Nanobody mutations at a helical site on the toxin HicA

A glutamate on a helix of the bacterial toxin HicA sat in the middle of this site, hydrogen-bonded to the CDR2 loop of the starting nanobody. Every structure and outcome described here was a computed prediction, and none came from an assay.

Target sequence: MTEKILGQMRREPTNVRFSALLKVCTQYFGEPRRSGTSHAVFKTPWPGDPRVNIQNDNGKAKAYQVRQVLQAIEKLTESQHAR

Starting nanobody: QVQLQESGGGLVQTGGSLRLSCKASGRVFDDYTMAWSRQAPGKQREFVASIGALTRRTYYSGSVKGRFTVSRDNAKETVYLQMNDLKPEDSAVYYCAARSFSKRANSPGAYDYWGRGTQVTVSS

Here is the predicted structure of the unmutated complex.
Amino acid sequence: MTEKILGQMRREPTNVRFSALLKVCTQYFGEPRRSGTSHAVFKTPWPGDPRVNIQNDNGKAKAYQVRQVLQAIEKLTESQHAR
Amino acid sequence: QVQLQESGGGLVQTGGSLRLSCKASGRVFDDYTMAWSRQAPGKQREFVASIGALTRRTYYSGSVKGRFTVSRDNAKETVYLQMNDLKPEDSAVYYCAARSFSKRANSPGAYDYWGRGTQVTVSS
Repeated sequence: MTEKILGQMRREPTNVRFSALLKVCTQYFGEPRRSGTSHAVFKTPWPGDPRVNIQNDNGKAKAYQVRQVLQAIEKLTESQHAR
Repeated sequence: QVQLQESGGGLVQTGGSLRLSCKASGRVFDDYTMAWSRQAPGKQREFVASIGALTRRTYYSGSVKGRFTVSRDNAKETVYLQMNDLKPEDSAVYYCAARSFSKRANSPGAYDYWGRGTQVTVSS
């Protein structure tokens, strides 16, 4: 389900729908701590950057936020390999 | 589909150096965290080092930190492990592995692709 969206985020960060990015963020970071029709803010297990904040720009996500979300997902998935 | 091929292993004296290479063939190398693991006879396979796909952040096991350096060249689809100040306890088969950046590192089957391994032997 989200693998297609992740692929699109990597290949075409300027062409990602806000609703798709919201779905990906929810899967990795849980329900947003704040949300509305124009934005959503997600909690991360670390302080500071990367943050997971996304904005609806006429149905599309902002490209720089798509890139931030990708970095946050990588940080999240790496956080447990120091076994 | 990704195929991984390690090279650069061999016999080296204590205190010596080796550089391992892992050539990837296939698609989407840029989306994979690349890692090195090792397995000595009678021991469980253990994590050595990794380098992230997107951030290129590196991680090292405590036993190799400060002595080993992992790096990657995405244009050549190759990951490297520079091993300095080698010790007899570093002797093992070293494996290259690839994990999608989106998969959690500690989940079962996180590493989709593995090389066949290259032997490193450090004599005293």

That glutamate was Glu74, with numbering running sequentially along each chain rather than by an antibody scheme. The binder's CDR1 met target Arg10, while CDR3 reached along the helix toward target His81. Each step mutated the parent, meaning the best design up to that point.

Step 1 changed Thr33 to Val in CDR1, where the threonine only grazed target Glu74 and Glu78. The modelled interface improved, and the mutation was kept. Valine stayed just as peripheral, and binder Arg104 lost its packing on target Leu76, so the contacts did not explain the gain.

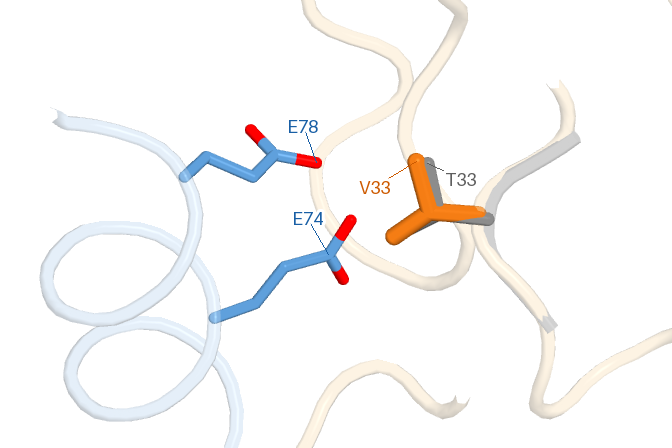
Thr33 to Val near target Glu74 and Glu78, with the old side chain gray, the new one orange and target residues blue. Only one of the repeated predictions is pictured each time, with dashes for its possible hydrogen bonds; a bond that most other predictions lack is treated as absent in the text.

Step 2 took Ser102 to Met in CDR3, at a residue whose backbone hydrogen-bonded to target Tyr28. The variant scored far below the parent and was dropped. Methionine lay against target Glu3 and Leu6, but the hydrogen bond was gone. Making room for the longer side chain may have pulled the backbone out of position.

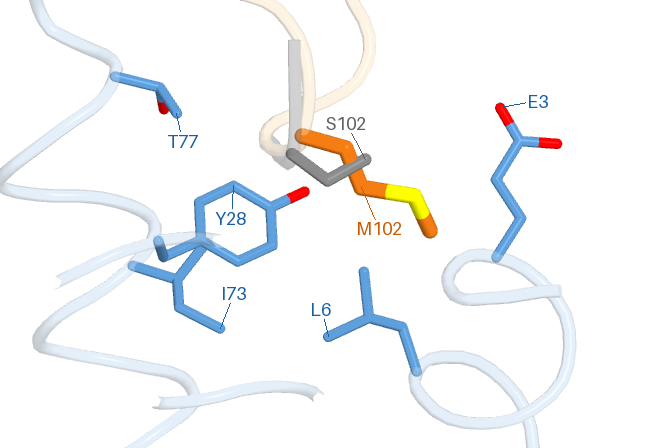
Ser102 to Met, with target Glu3, Leu6 and Tyr28.

In step 3, Gly52 to Tyr altered a CDR2 residue that lightly touched target Glu74. It was predicted to be very harmful and was discarded. Although the ring packed against target Glu74 and Glu78, its bulk probably suited this close approach poorly, or the loop needed glycine's flexibility.

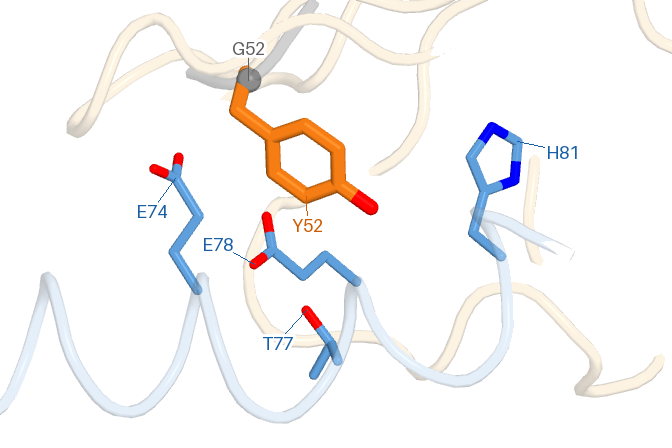
Gly52 to Tyr, facing target Glu74 and Glu78.

Step 4 changed Thr55 to Asp in CDR2. The threonine packed against target Gln71 and Glu74, bonding to the latter through both backbone and hydroxyl. The mutant came out behind in the prediction, so threonine stayed. Aspartate lost those contacts and set a negative charge beside Glu74, likely trading a hydrogen-bond donor for repulsion.

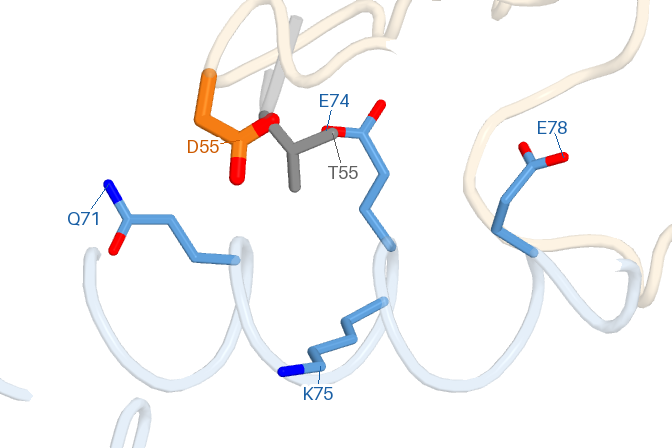
Thr55 to Asp, beside target Gln71 and Glu74.

Step 5 was Ala105 to Leu in CDR3. Alanine shared a backbone hydrogen bond with target Thr77 and rested on His81. The variant scored level with the parent and was not adopted. Leucine packed on target Gln80 instead, while binder Arg99 and Lys103 picked up target His81, perhaps offsetting the losses.

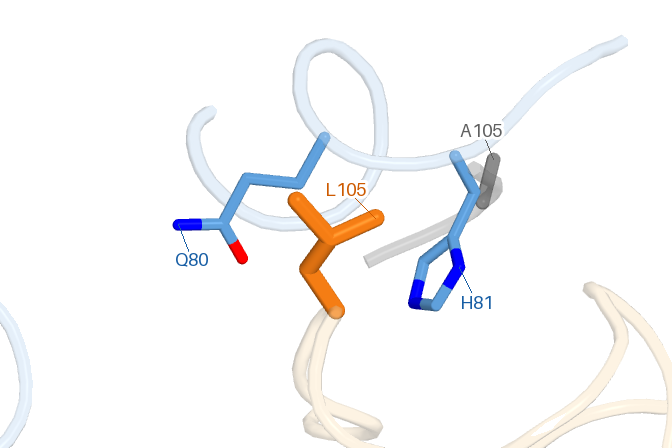
Ala105 to Leu near target Gln80 and His81, with the old binder laid onto the new pose.

Step 6 changed Ser100 to Asp, at a CDR3 position with no lasting target contact. The modelled interface deteriorated, and serine was retained. Aspartate found no steady partner either, leaving the result unexplained by contacts.

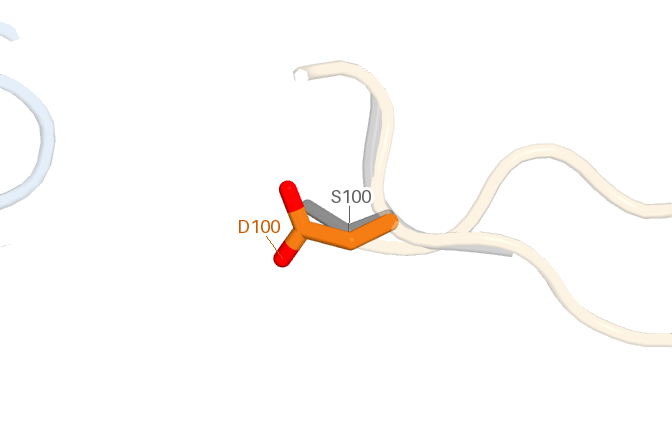
Ser100 to Asp, with no target residue close enough to draw.

Step 7 combined Gly52 to Asp and Leu54 to Tyr in CDR2 with Lys103 to Ile in CDR3. Leucine packed against target Arg10, Leu70 and Glu74, with a backbone bond to Glu74, while the glycine and lysine brushed target Glu74 and Thr77 respectively. The combination scored far below the parent and was rejected. It could not be placed on the target with confidence. An acid near Glu74 or an oversized ring might have been responsible, but neither was tested alone.

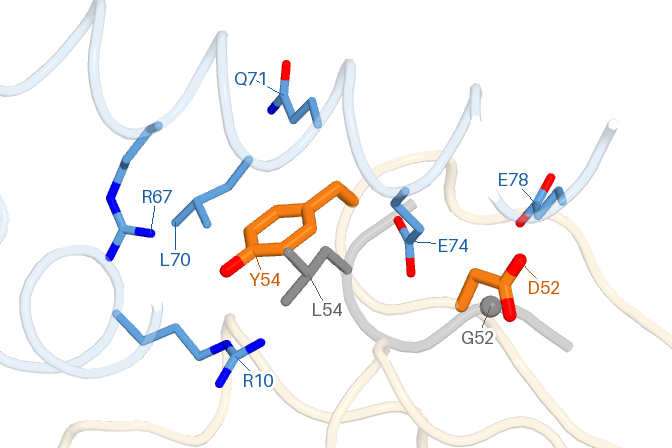
Leu54 to Tyr and Gly52 to Asp, with target Arg10, Leu70 and Glu74.

Step 8 rewrote part of CDR3 with Arg104 to Asn, Ala105 to Pro and Asn106 to Gln. The old stretch lay against target Thr77, Gln80 and His81, with the alanine backbone bonded to Thr77. The variant came out far behind in the prediction and was set aside. Of the new residues, only proline held a steady contact, against Thr77. Its rigid backbone may have reshaped the loop, though the mutations' effects could not be separated.

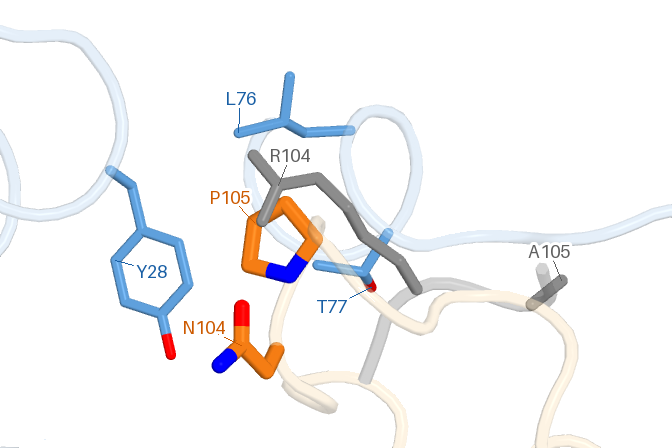
Ala105 to Pro and Arg104 to Asn near target Tyr28, Leu76 and Thr77, with the old binder laid onto the new pose.

Step 9 changed Phe101 to Val in CDR3. The ring sat among target Arg10, Leu70, Ile73 and Glu74, and the backbone bonded to target Thr77. The modelled interface deteriorated sharply, so phenylalanine stayed. Valine kept the backbone bond but packed only on Glu74, apparently too short to reach the hydrophobic patch. New hydrogen bonds from binder Ser100 and Ser102 to target Glu3 did not compensate.

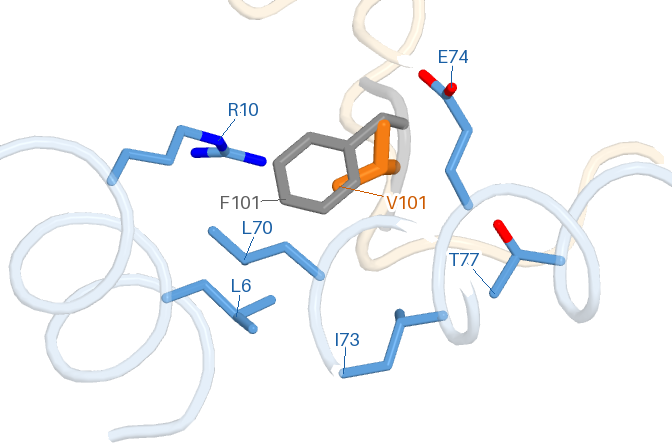
Phe101 to Val, among target Arg10, Leu70, Ile73 and Glu74.

Step 10 took Leu54 to Ile, at the CDR2 position touching target Arg10, Leu70 and Glu74. This was predicted to be helpful and joined Val33 in the parent. Isoleucine preserved that packing and the backbone bond to Glu74 while adding target Gln71, and binder Arg104 regained target Leu76. Branching nearer the backbone probably fitted the helix better without adding volume.

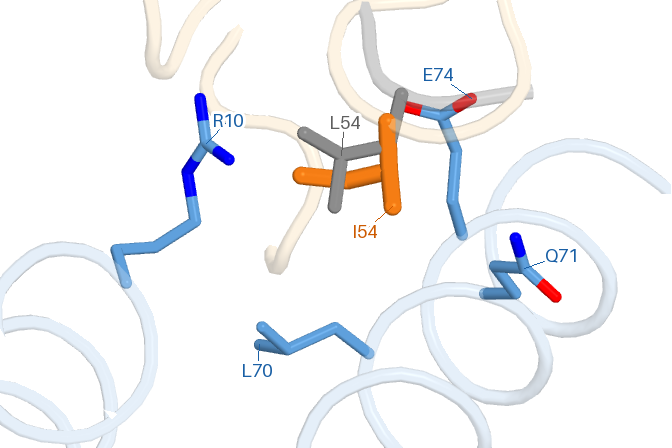
Leu54 to Ile, against target Arg10, Leu70, Gln71 and Glu74.

Step 11 joined Asp30 to Tyr and Asp31 to Gly in CDR1 with Phe101 to Tyr. The Asp30 backbone bonded to target Arg10, Asp31 formed salt bridges with target Arg10 and Arg11, and Phe101 occupied the adjacent patch. The set scored far below the parent and was dropped. Both CDR1 replacements merely skimmed Arg10, and Tyr101 no longer packed against it. Losing hold of the arginines was a plausible cause, although no mutation was isolated here.

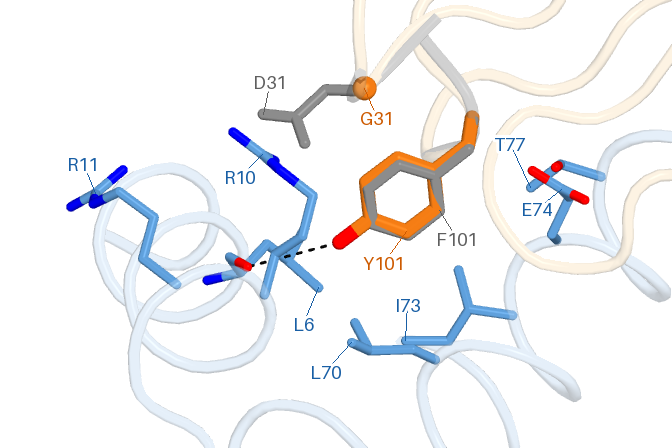
Phe101 to Tyr and Asp31 to Gly, with target Arg10, Arg11, Leu70 and Ile73.

In step 12, Arg104 to Pro replaced a CDR3 side chain lying on target Leu76 and Thr77. It was predicted to be harmless but no better, so the parent stood. Proline made only glancing contact, and binder Tyr111 gained a hydrogen bond to target His81. The arginine's packing therefore seemed dispensable.

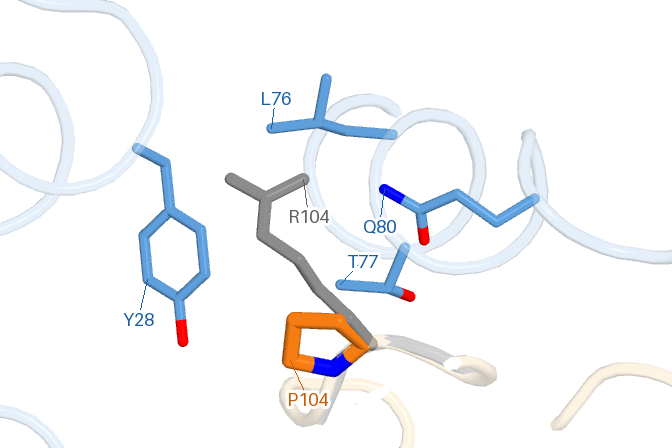
Arg104 to Pro, near target Leu76, Thr77 and Gln80.

Step 13, Phe101 to Ala, removed the ring from among target Arg10, Leu70, Ile73 and Glu74. The mutant fell far behind in the prediction and was discarded. Like valine, alanine retained only the Glu74 packing and the backbone bond to target Thr77. Binder Asp30 and Ile54 also lost target Arg10, suggesting that the ring helped position that arginine for them.

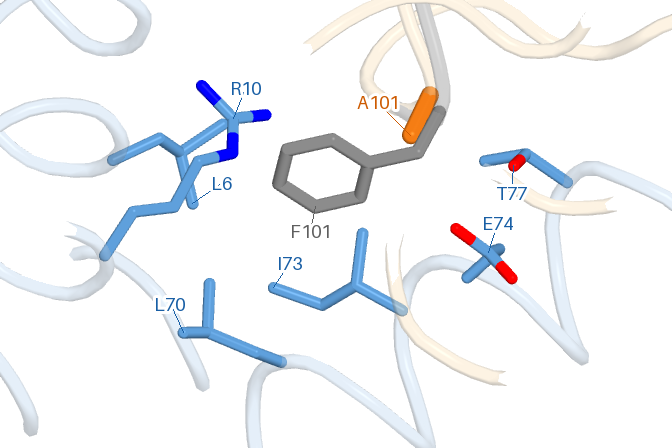
Phe101 to Ala, with target Arg10, Leu70, Ile73 and Thr77.

Step 14 changed Tyr59 to Lys in CDR2, where the ring leaned on target Glu78. The modelled interface neither improved nor deteriorated appreciably, and tyrosine remained. Lysine scarcely reached Glu78 and formed no salt bridge, which may be why its complementary charge brought no gain.

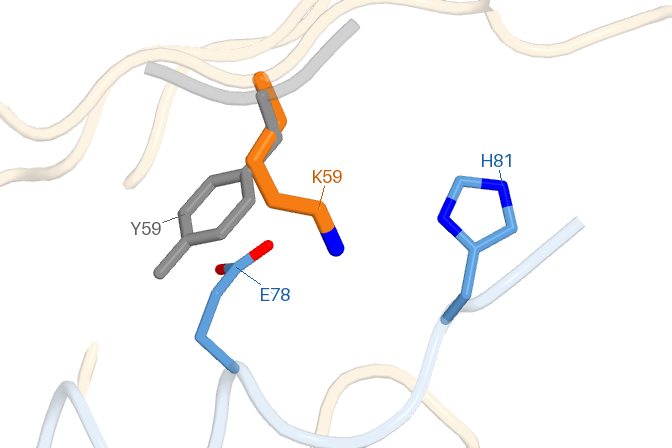
Tyr59 to Lys, near target Glu78 and His81.

Step 15 was Asn106 to Thr in CDR3, replacing an amide that packed against and hydrogen-bonded to target Gln80. It scored about even with the parent and was not carried forward. Threonine hardly touched Gln80, so this polar contact probably contributed little.

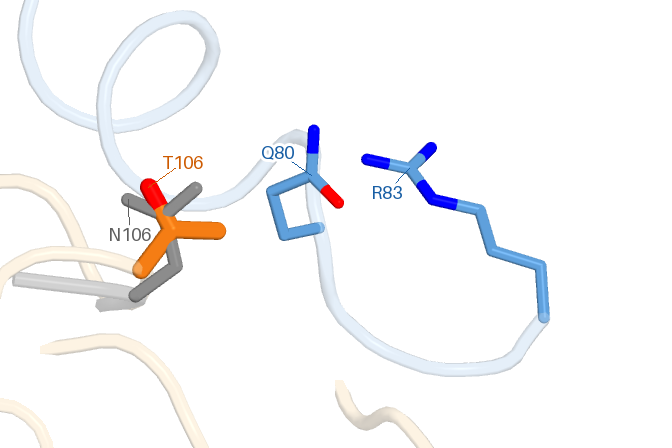
Asn106 to Thr, near target Gln80 and Arg83.

Step 16 combined Ser100 to His, Ala105 to Ser and Ser107 to Pro in CDR3. Neither original serine had a steady target partner, whereas alanine bonded to the target Thr77 backbone and packed on His81. The variant came out ahead in the prediction and became the parent. The new residues made little or no contact themselves. Elsewhere, binder Phe47 gained packing on target Arg83 and binder Arg99 on target His81, while binder Arg104 left target Leu76 and Thr77 for Tyr28. The loop may have settled into a better shape, but no single mutation could be credited.

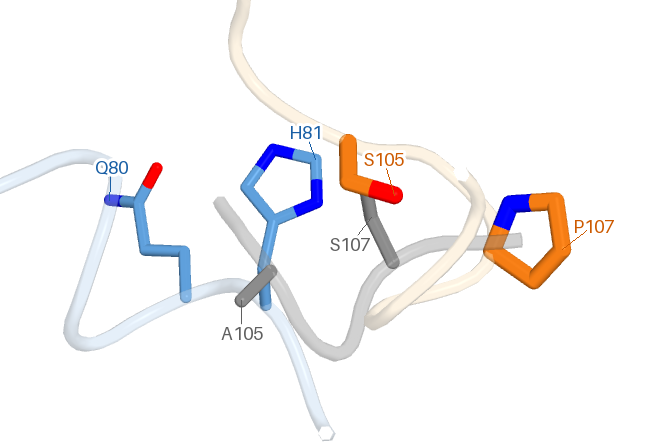
Ala105 to Ser and Ser107 to Pro near target Gln80 and His81, with the old binder laid onto the new pose.

Step 17 tried Phe101 to Tyr alone, adding a hydroxyl to the ring set among target Arg10, Leu70, Ile73 and Glu74. It was predicted to be harmful and was not kept. Tyrosine held the other contacts but lost Arg10, while binder Arg104 and Ala110 released target Tyr28 and His81 respectively. The polar tip probably fitted poorly, though keeping a ring cost less than shrinking it had.

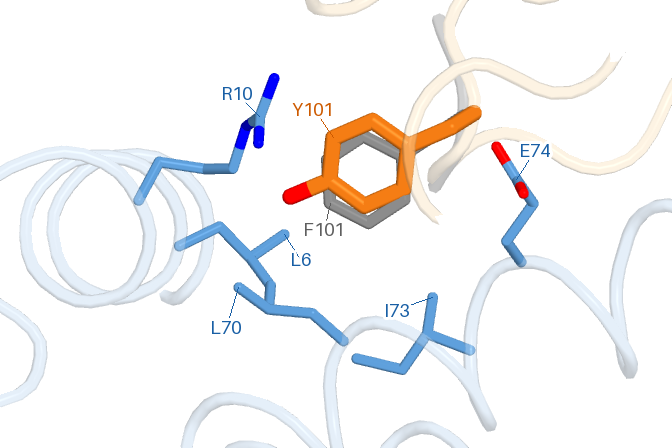
Phe101 to Tyr, with target Leu6, Arg10, Leu70 and Ile73.

Step 18 changed binder Arg27 to Gln in CDR1, where arginine formed a salt bridge with target Glu3. The prediction was essentially unchanged, and the parent stayed. Glutamine had no stable contact, suggesting that the bridge was worth little, as exposed ion pairs often are.

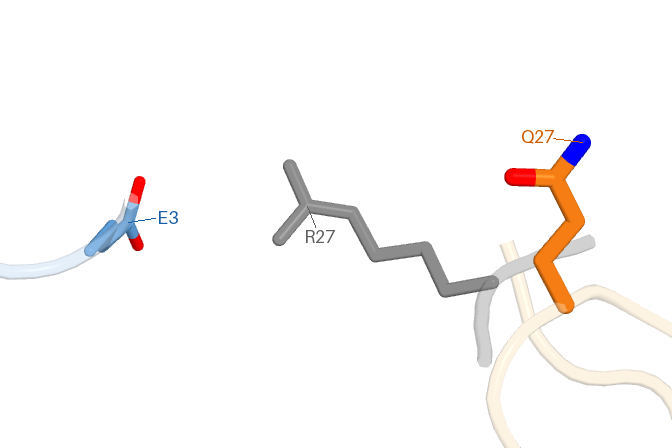
Binder Arg27 to Gln, with target Glu3.

The best design came from step 16 and carried Thr33 to Val, Leu54 to Ile, Ser100 to His, Ala105 to Ser and Ser107 to Pro. It scored far above the starting nanobody, with a confidently predicted interface.

Final nanobody: QVQLQESGGGLVQTGGSLRLSCKASGRVFDDYVMAWSRQAPGKQREFVASIGAITRRTYYSGSVKGRFTVSRDNAKETVYLQMNDLKPEDSAVYYCAARHFSKRSNPPGAYDYWGRGTQVTVSS

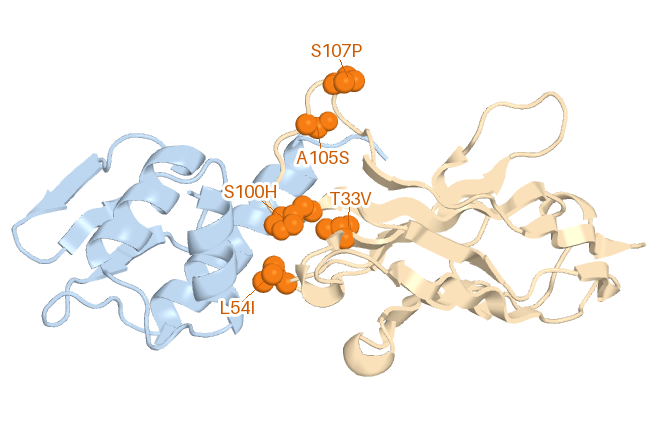
The whole final complex, with the target pale blue, the binder pale orange and side chains that differ from the start as orange spheres.

The predictions favored a binder that covered target Arg10, Leu70 and Ile73 with well-fitted hydrophobic side chains: phenylalanine at binder position 101 and isoleucine at 54. Around target Glu74, they favored CDR2 backbone hydrogen bonds, a hydroxyl donor at 55, glycine at 52 and valine at 33. Serine at 102, its backbone bonded to target Tyr28, was preferred to methionine. An acid at 31 facing target Arg10 and Arg11 also looked useful, although it was only changed in combination. Binder positions 27, 59 and 104 to 106 each tolerated a single mutation, while combined changes around 105 could go either way. The changes to avoid, by these predictions, were shrinking or hydroxylating Phe101, adding bulk at 52 or 102, and placing aspartate at 55 or 100.